Design review of a minibinder for a Bacillus DUF4358 protein

The site on this DUF4358 domain-containing protein from the Bacillus cereus group poses a mixed chemical problem: acidic loops lie beside a helix bearing basic side chains, with hydrophobic patches among them. A binder must cover those patches while accommodating the polar groups. All effects described here come from computed structures and interface assessments, not from measurement.

Target sequence: MKKVSILLITVCFFLTGCGEDPENTISNIASTIEKNTGIQNLHTLSLENAKKQFKISEEEVETFVVRTTYTDADLTEYGVFYVNDEKYLKDVKSKIKKHTQEVASRMKKVDNSYYDIAKEAVIKEKDNYIFYSIAENQEAMKTVFLGYFDQEQPKDK

Starting 63-residue helical minibinder: MTEEMREKIKQAAREAKEEQGGSDDPDYDAIYDKVVEKLGDDVTTENKFALAQFVYYGLLYNQ

Predicted starting complex, target first:
């Protein structure tokens, strides 16, 4: 007999980094948001431009996505940020809130319905991730974000 | 919005940004207000949102 029976298995690679890989987590959340809401024609803000817009440093956040309408379409944007260390959470959240306040302020000059949407922007934090959205269906987006981190039936009770 | 109006908006926004001295951290609200001033009667209810999008997002992207 030979001992080399079956080695092709070995994928017993522990799911290391699964769920812990922020890039995959953020990508999955973004894909699910857009699939569930049906929103189309969003564009990803480049890393360089997003850092300028939010004024965050790479020390604070290395991994994130910001999706936005880049045209004269409806006001829709959202983002998911993985904060590198808990000590930066307050600062990053504050900078995101400042951005949402700036959007509301400028929409007040532009269109009252867009102002109302931006004024009710969603910002939620979970497990070193921060989600924000400015969108008519921002509650649906929030539900996807939070649901990704809830174990299923946590304690529904 | 027409291409001509789009180019007018872009030009006014570039001029307004340069009038701030080319800062790496522009005051986009002031740029928006200046663009509206430069365009005058060309600003309409229908193009005002697109104008805002060009000022706040177009300048960030270096279009």
């Amino acid at each position: 007999m030979k001992k080399v029976s079956i080695l092709l298995i070995t994928v017993c690679f522990f799911l290391t980094g699964c769920g812990e890989d922020p890039e995959n987590t953020i990508s999955n959340i973004a894909s699910t948001i857009e699939k569930n809401t049906g929103i189309q024609n969003l564009h990803t803000l480049s890393l360089e431009n997003a850092k300028k817009q939010f004024k965050i440093s790479e020390e604070e956040v290395e991994t994130f996505v910001v999706r936005t309408t880049y045209t004269d379409a409806d006001l829709t944007e959202y983002g998911v940020f993985y904060v590198n260390d808990e000590k930066y959470l307050k600062d990053v959240k504050s900078k995101i809130k400042k951005h949402t306040q700036e959007v509301a302020s400028r929409m007040k000059k532009v269109d009252n319905s867009y102002y109302d949407i931006a004024k009710e922007a969603v910002i939620k934090e979970k497990d070193n991730y921060i989600f924000y959205s400015i969108a008519e269906n921002q509650e649906a987006m929030k539900t996807v974000f939070l649901g990704y981190f809830d174990q299923e039936q946590p304690k529904d009770k | 919005m027409t291409e001509e109006m789009r180019e007018k908006i872009k030009q006014a926004a570039r001029e307004a940004k340069e009038e701030q001295g080319g800062s790496d951290d522009p005051d986009y609200d002031a740029i928006y207000d200046k663009v509206v001033e430069k365009l005058g009667d060309d600003v309409t209810t229908e193009n005002k949102f697109a104008l805002a999008q060009f000022v706040y997002y177009g300048l960030l992207y270096n279009q």

Every replacement is in the binder, and each candidate is built on the current lead.

Carrying Thr45Ile and Leu60Arg, the first candidate is predicted to bind more strongly than the starting design. Neither original residue touches the target consistently. Ile45 now rests against target Asp111, while Arg60 sits near the like charge of target Arg106. The added packing seems the likelier benefit, though neither replacement is isolated. Both carry forward.

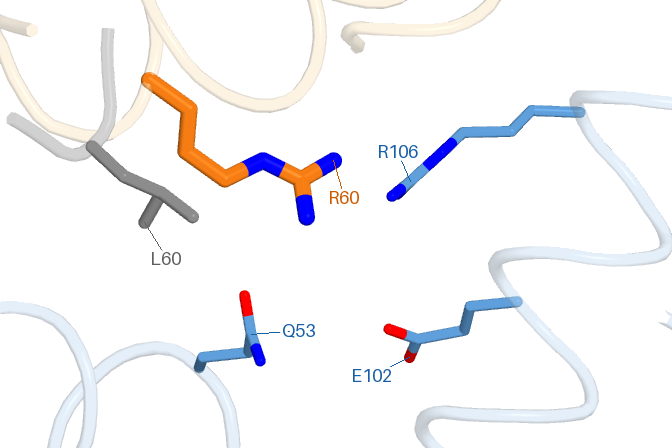
Leu60Arg, old side chain gray and new orange, with target Gln53, Glu102 and Arg106 in blue. Here and below, any dashes link polar atoms that lie close in one sampled model; only those that persist from model to model count as bonds in the text.

With Lys48Gln and Phe49Leu, the modelled interaction is essentially undisturbed. Gln48 still meets target Val110 but loses lysine's hydrogen bond to the target's Lys109 backbone. Leu49 keeps target Asp74, Met107 and Tyr114 while giving up Asp72, Ala73 and Leu75, suggesting that the aromatic ring is dispensable. Neither replacement is kept.

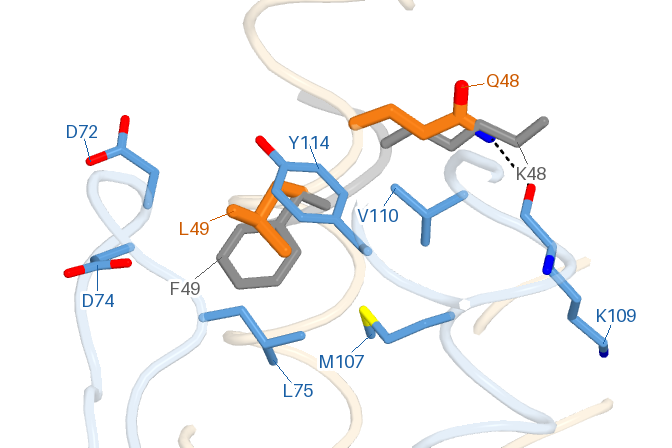
Phe49Leu and Lys48Gln with target Asp74, Met107, Lys109, Val110 and Tyr114.

For this binder, Lys48Val with Phe49Met greatly hinders predicted binding. Valine cannot make lysine's hydrogen bond, and flexible methionine may fit less securely against target Met107 and Tyr114. The candidate cannot be placed reliably on the target, so both explanations are conjecture, and it is dropped.

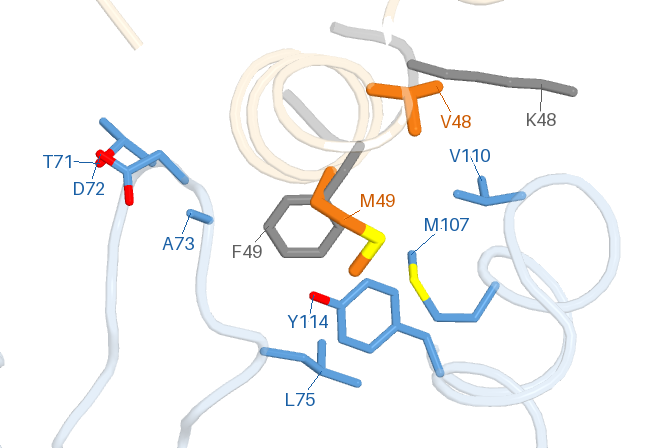
Phe49Met and Lys48Val with target Ala73, Leu75, Met107, Val110 and Tyr114.

The candidate combining Asp33Glu, Phe49Val and Tyr61Glu shows improved computed binding. Glu33, in helix 2, preserves the salt bridge to target Lys109, and compact Val49 fits against target Ala73, Asp74, Val110 and Tyr114. Where Tyr61 leaned on target Asn49 and Lys52, Glu61 hydrogen-bonds to target Ser46 and Asn49 and touches Leu45 and Tyr70. Binder Arg6 and Lys10 also gain contact with target Thr71. The carboxylate plausibly suits its hydrogen-bond donors, but credit cannot be divided. All three replacements join the current lead.

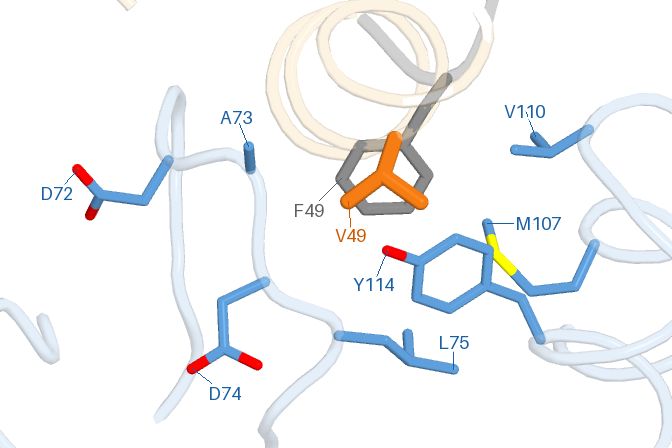
Phe49Val with target Ala73, Asp74, Val110 and Tyr114.

With Tyr32Asp, Gln53Met and Glu61Asn applied, binding is expected to fall sharply, and no dependable arrangement emerges. In the current lead, Tyr32 lies against target Lys109, and binder Gln53 hydrogen-bonds to target Thr68 and Thr69. Methionine lacks that bonding amide, while the shorter Asn61 may not reach target Ser46. Any of these could contribute, and none is kept.

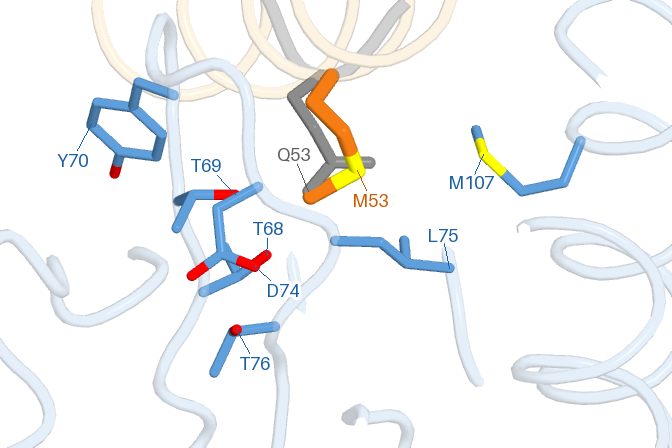
Gln53Met, overlaid on the earlier pose, with target Thr68, Thr69 and Tyr70.

Carrying Tyr56His and Arg60Ala, the binder forms a far weaker predicted interaction than the current lead. Tyr56 ordinarily lies against target Arg106, and Arg60 now contacts target Asn49 and Gln53. Shrinking both probably removes useful surface, although the candidate's placement is too uncertain to confirm this.

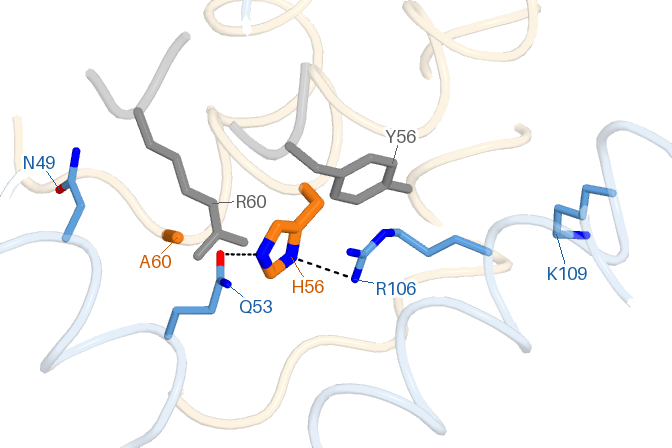
Tyr56His and Arg60Ala with target Asn49, Gln53 and Arg106.

Due to Tyr57Phe alone, the modelled interaction is severely undermined, leaving no trustworthy binding geometry. Tyr57 nestles among target Leu45, Gln53, Thr68 and Tyr70 and hydrogen-bonds to target Glu77, His99 and Arg106. Phenylalanine lacks only the hydroxyl, which suggests that this partly polar pocket needs a bonding partner as well as a ring. Tyr57 stays.

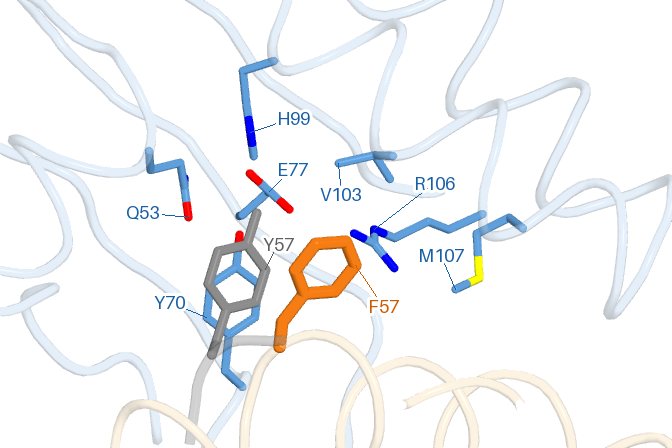
Tyr57Phe with target Tyr70, Glu77, His99 and Arg106.

Pairing Ala52Arg with Tyr57Lys strongly hinders predicted binding, and the new contacts cannot be established. Ala52 only grazes target Met107 and Val110, hydrophobic neighbours that may resist a bulky charge. Lys57 could in principle pair with target Glu77, but it sacrifices both ring and hydroxyl. The current lead stands.

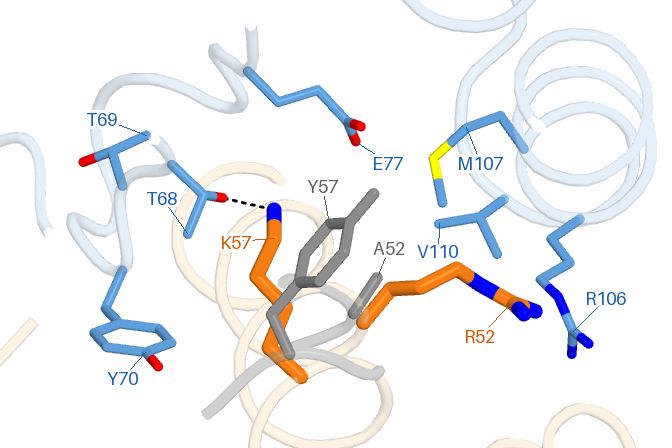
Tyr57Lys and Ala52Arg with target Tyr70, Glu77, Met107 and Val110.

In computed binding, the Arg6Thr, Glu33Trp and Tyr56Gln candidate is badly impaired. Its position on the target is unresolved, but it removes the charges behind the salt bridges from binder Arg6 to target Asp72 and from binder Glu33 to target Lys109. The ring against target Arg106 goes too. These possible costs cannot be separated, and the candidate is dropped.

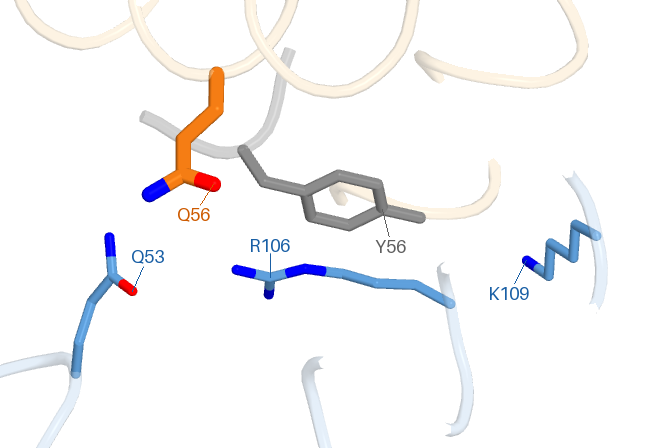
Tyr56Gln, overlaid on the earlier pose, with target Gln53, Arg106 and Lys109.

With Tyr32Trp, Glu46Lys and Tyr57Ile applied, predicted binding is much reduced, without a credible docked arrangement. The first two enlarge the ring beside target Lys109 and reverse a charge that skims target Ala73. Isoleucine cannot reproduce the hydrogen bonds of Tyr57, a likely cause given the phenylalanine result. None carries forward.

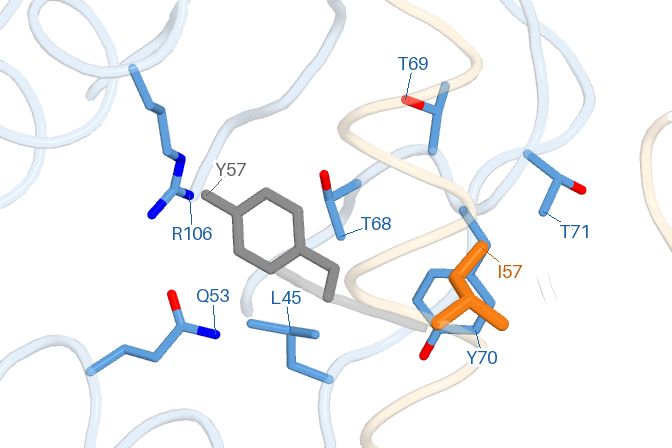
Tyr57Ile, overlaid on the earlier pose, with target Leu45, Thr68, Tyr70 and Arg106.

Carrying Gln53Thr and Tyr56Leu, the binder is expected to hold the target far more weakly than the current lead does. Threonine may be too short to bond with target Thr68 and Thr69, and leucine offers target Arg106 no aromatic face. With the complex poorly defined, both remain inferences.

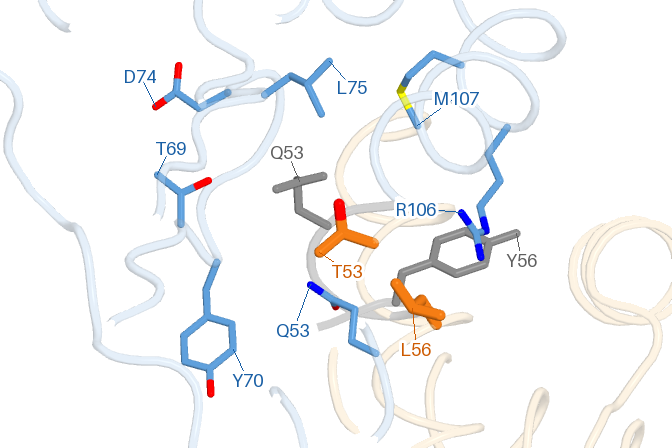
Gln53Thr and Tyr56Leu with target Thr69, Tyr70 and Arg106.

Due to Gly58Thr, the computed interaction is heavily undermined. Gly58 just brushes target Tyr70, so a branched side chain might crowd that approach or disturb the binder's own packing. No reliable placement is available to decide, and glycine stays.

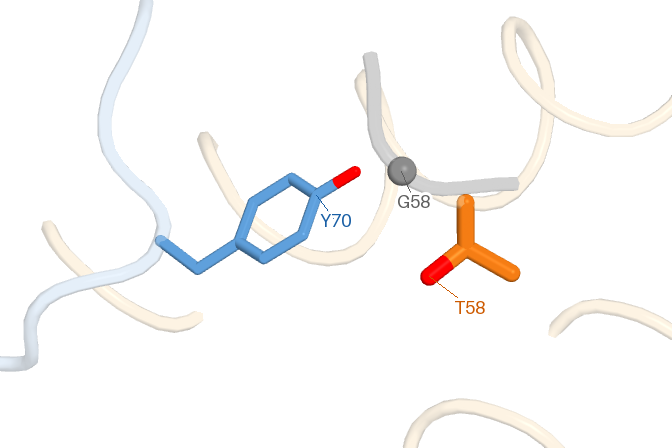
Gly58Thr with target Tyr70.

For this binder, Asn47Asp greatly helps predicted binding. Neither residue makes lasting contact with the target. Elsewhere, binder Ile45 gains target Tyr114, while binder Tyr32 loses target Lys109, and target Thr71 loses contact with binder Ala50 and a hydrogen bond from binder Arg6. These shifts do not clearly explain the gain, which may reflect an indirect effect on helix 3. Asp47 joins the current lead.

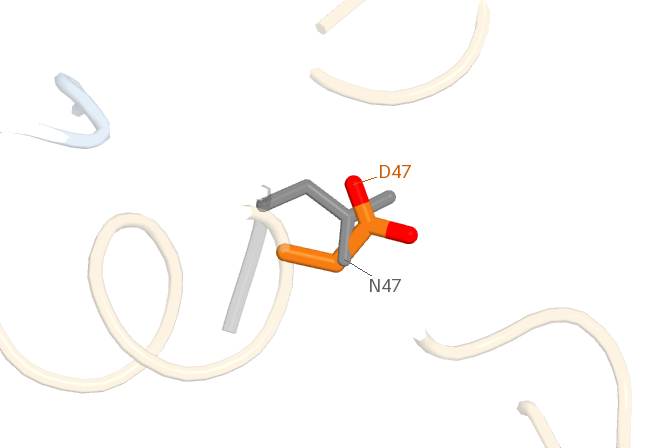
The binder's Asn47Asp replacement in close-up.

The Ile45Trp candidate is impaired in modelled binding. Tryptophan meets the same target residues as isoleucine, Asp111 and Tyr114, and binder Gln53 gains contact with target Tyr70. The contacts leave the decline unexplained, though the large ring may simply fit less well. Ile45 remains.

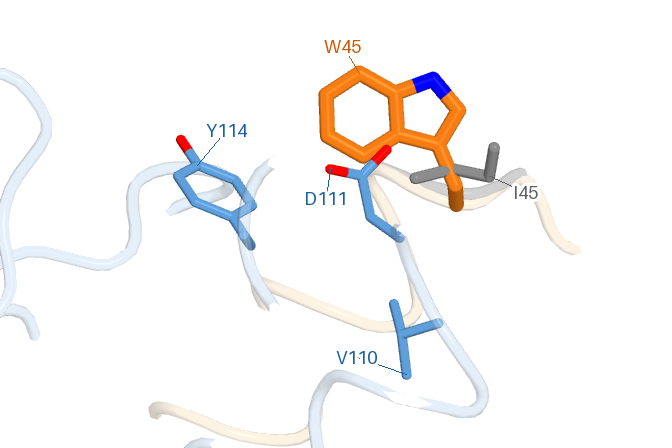
Ile45Trp with target Val110, Asp111 and Tyr114.

With Tyr57Phe and Arg60Glu applied, binding is predicted to be reduced. This time Phe57 occupies the pocket with the same neighbours as tyrosine, but without hydrogen bonds to target Glu77 and His99. Arg60 bonded through its backbone to target Asn49 and lay against target Gln53, whereas Glu60 scarcely reaches Asn49. Binder Glu61 also loses packing there. The result again suggests a useful hydroxyl, though Glu60 may share the cost. Neither is kept.

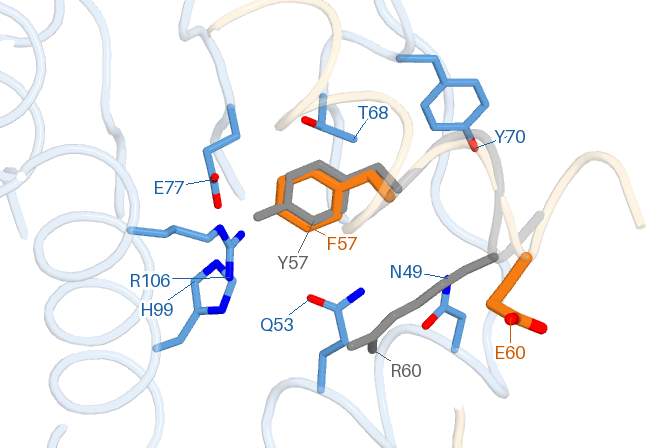
Tyr57Phe and Arg60Glu with target Asn49, Gln53, Glu77 and His99.

Carrying Gly58Trp and Glu61Leu, the binder forms a far weaker modelled interaction than the current lead. Trp58 settles against target Tyr70, and Leu61 touches target Asn49 and Gln53 without glutamate's hydrogen bonds. The distant salt bridge from binder Glu33 to target Lys109 disappears, and binder Arg60 approaches positively charged target Arg106, suggesting that the whole binder shifts unfavorably.

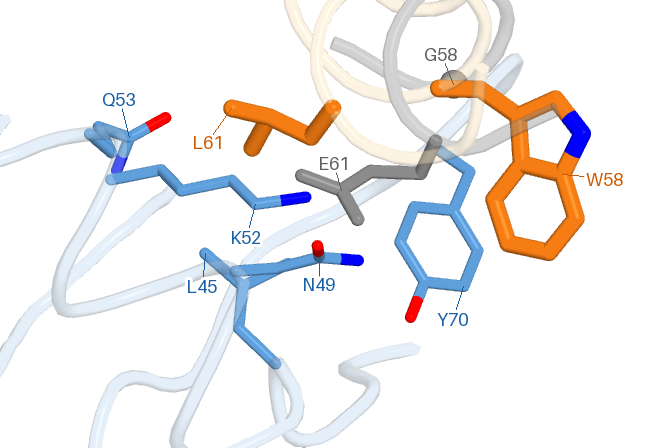
Glu61Leu and Gly58Trp, with the old binder overlaid on the new pose, beside target Asn49, Gln53 and Tyr70.

The best design overall carries Asp33Glu, Thr45Ile, Asn47Asp, Phe49Val, Leu60Arg and Tyr61Glu. It is predicted to bind far better than the start, with a confidently modelled interface.

Final sequence: MTEEMREKIKQAAREAKEEQGGSDDPDYDAIYEKVVEKLGDDVTIEDKVALAQFVYYGLRENQ

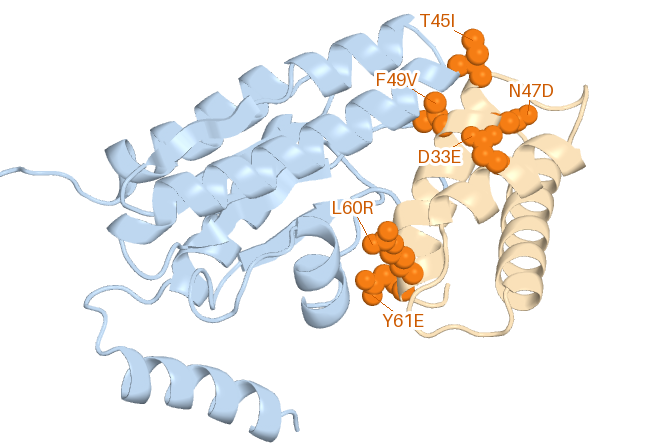
The final complex, target pale blue and binder pale orange, with side chains that differ from the start as orange spheres.

The predictions favor an interface carried by binder helix 3, combining packing with well-placed polar groups. The clearest preference is Tyr57, whose ring fills a pocket while its hydroxyl reaches target Glu77 and His99. Combined replacements support, less directly, binder Gln53 bonding to target Thr69, aromatic Tyr56 against target Arg106, Arg60 along target Gln53, and Glu61 bonding to target Ser46 and Asn49. From the other helices, binder Arg6 and Glu33 supply salt bridges to target Asp72 and Lys109.

Near target Tyr114, the favored design has modest hydrophobic side chains, Ile45 and Val49, though position 49 accepts some variety. Binder Asp47 is strongly favored despite having no steady target contact. The predictions argue against tryptophan at binder position 45, enlarging Gly58, and giving up the hydrogen-bonding groups at 53, 61 and especially 57.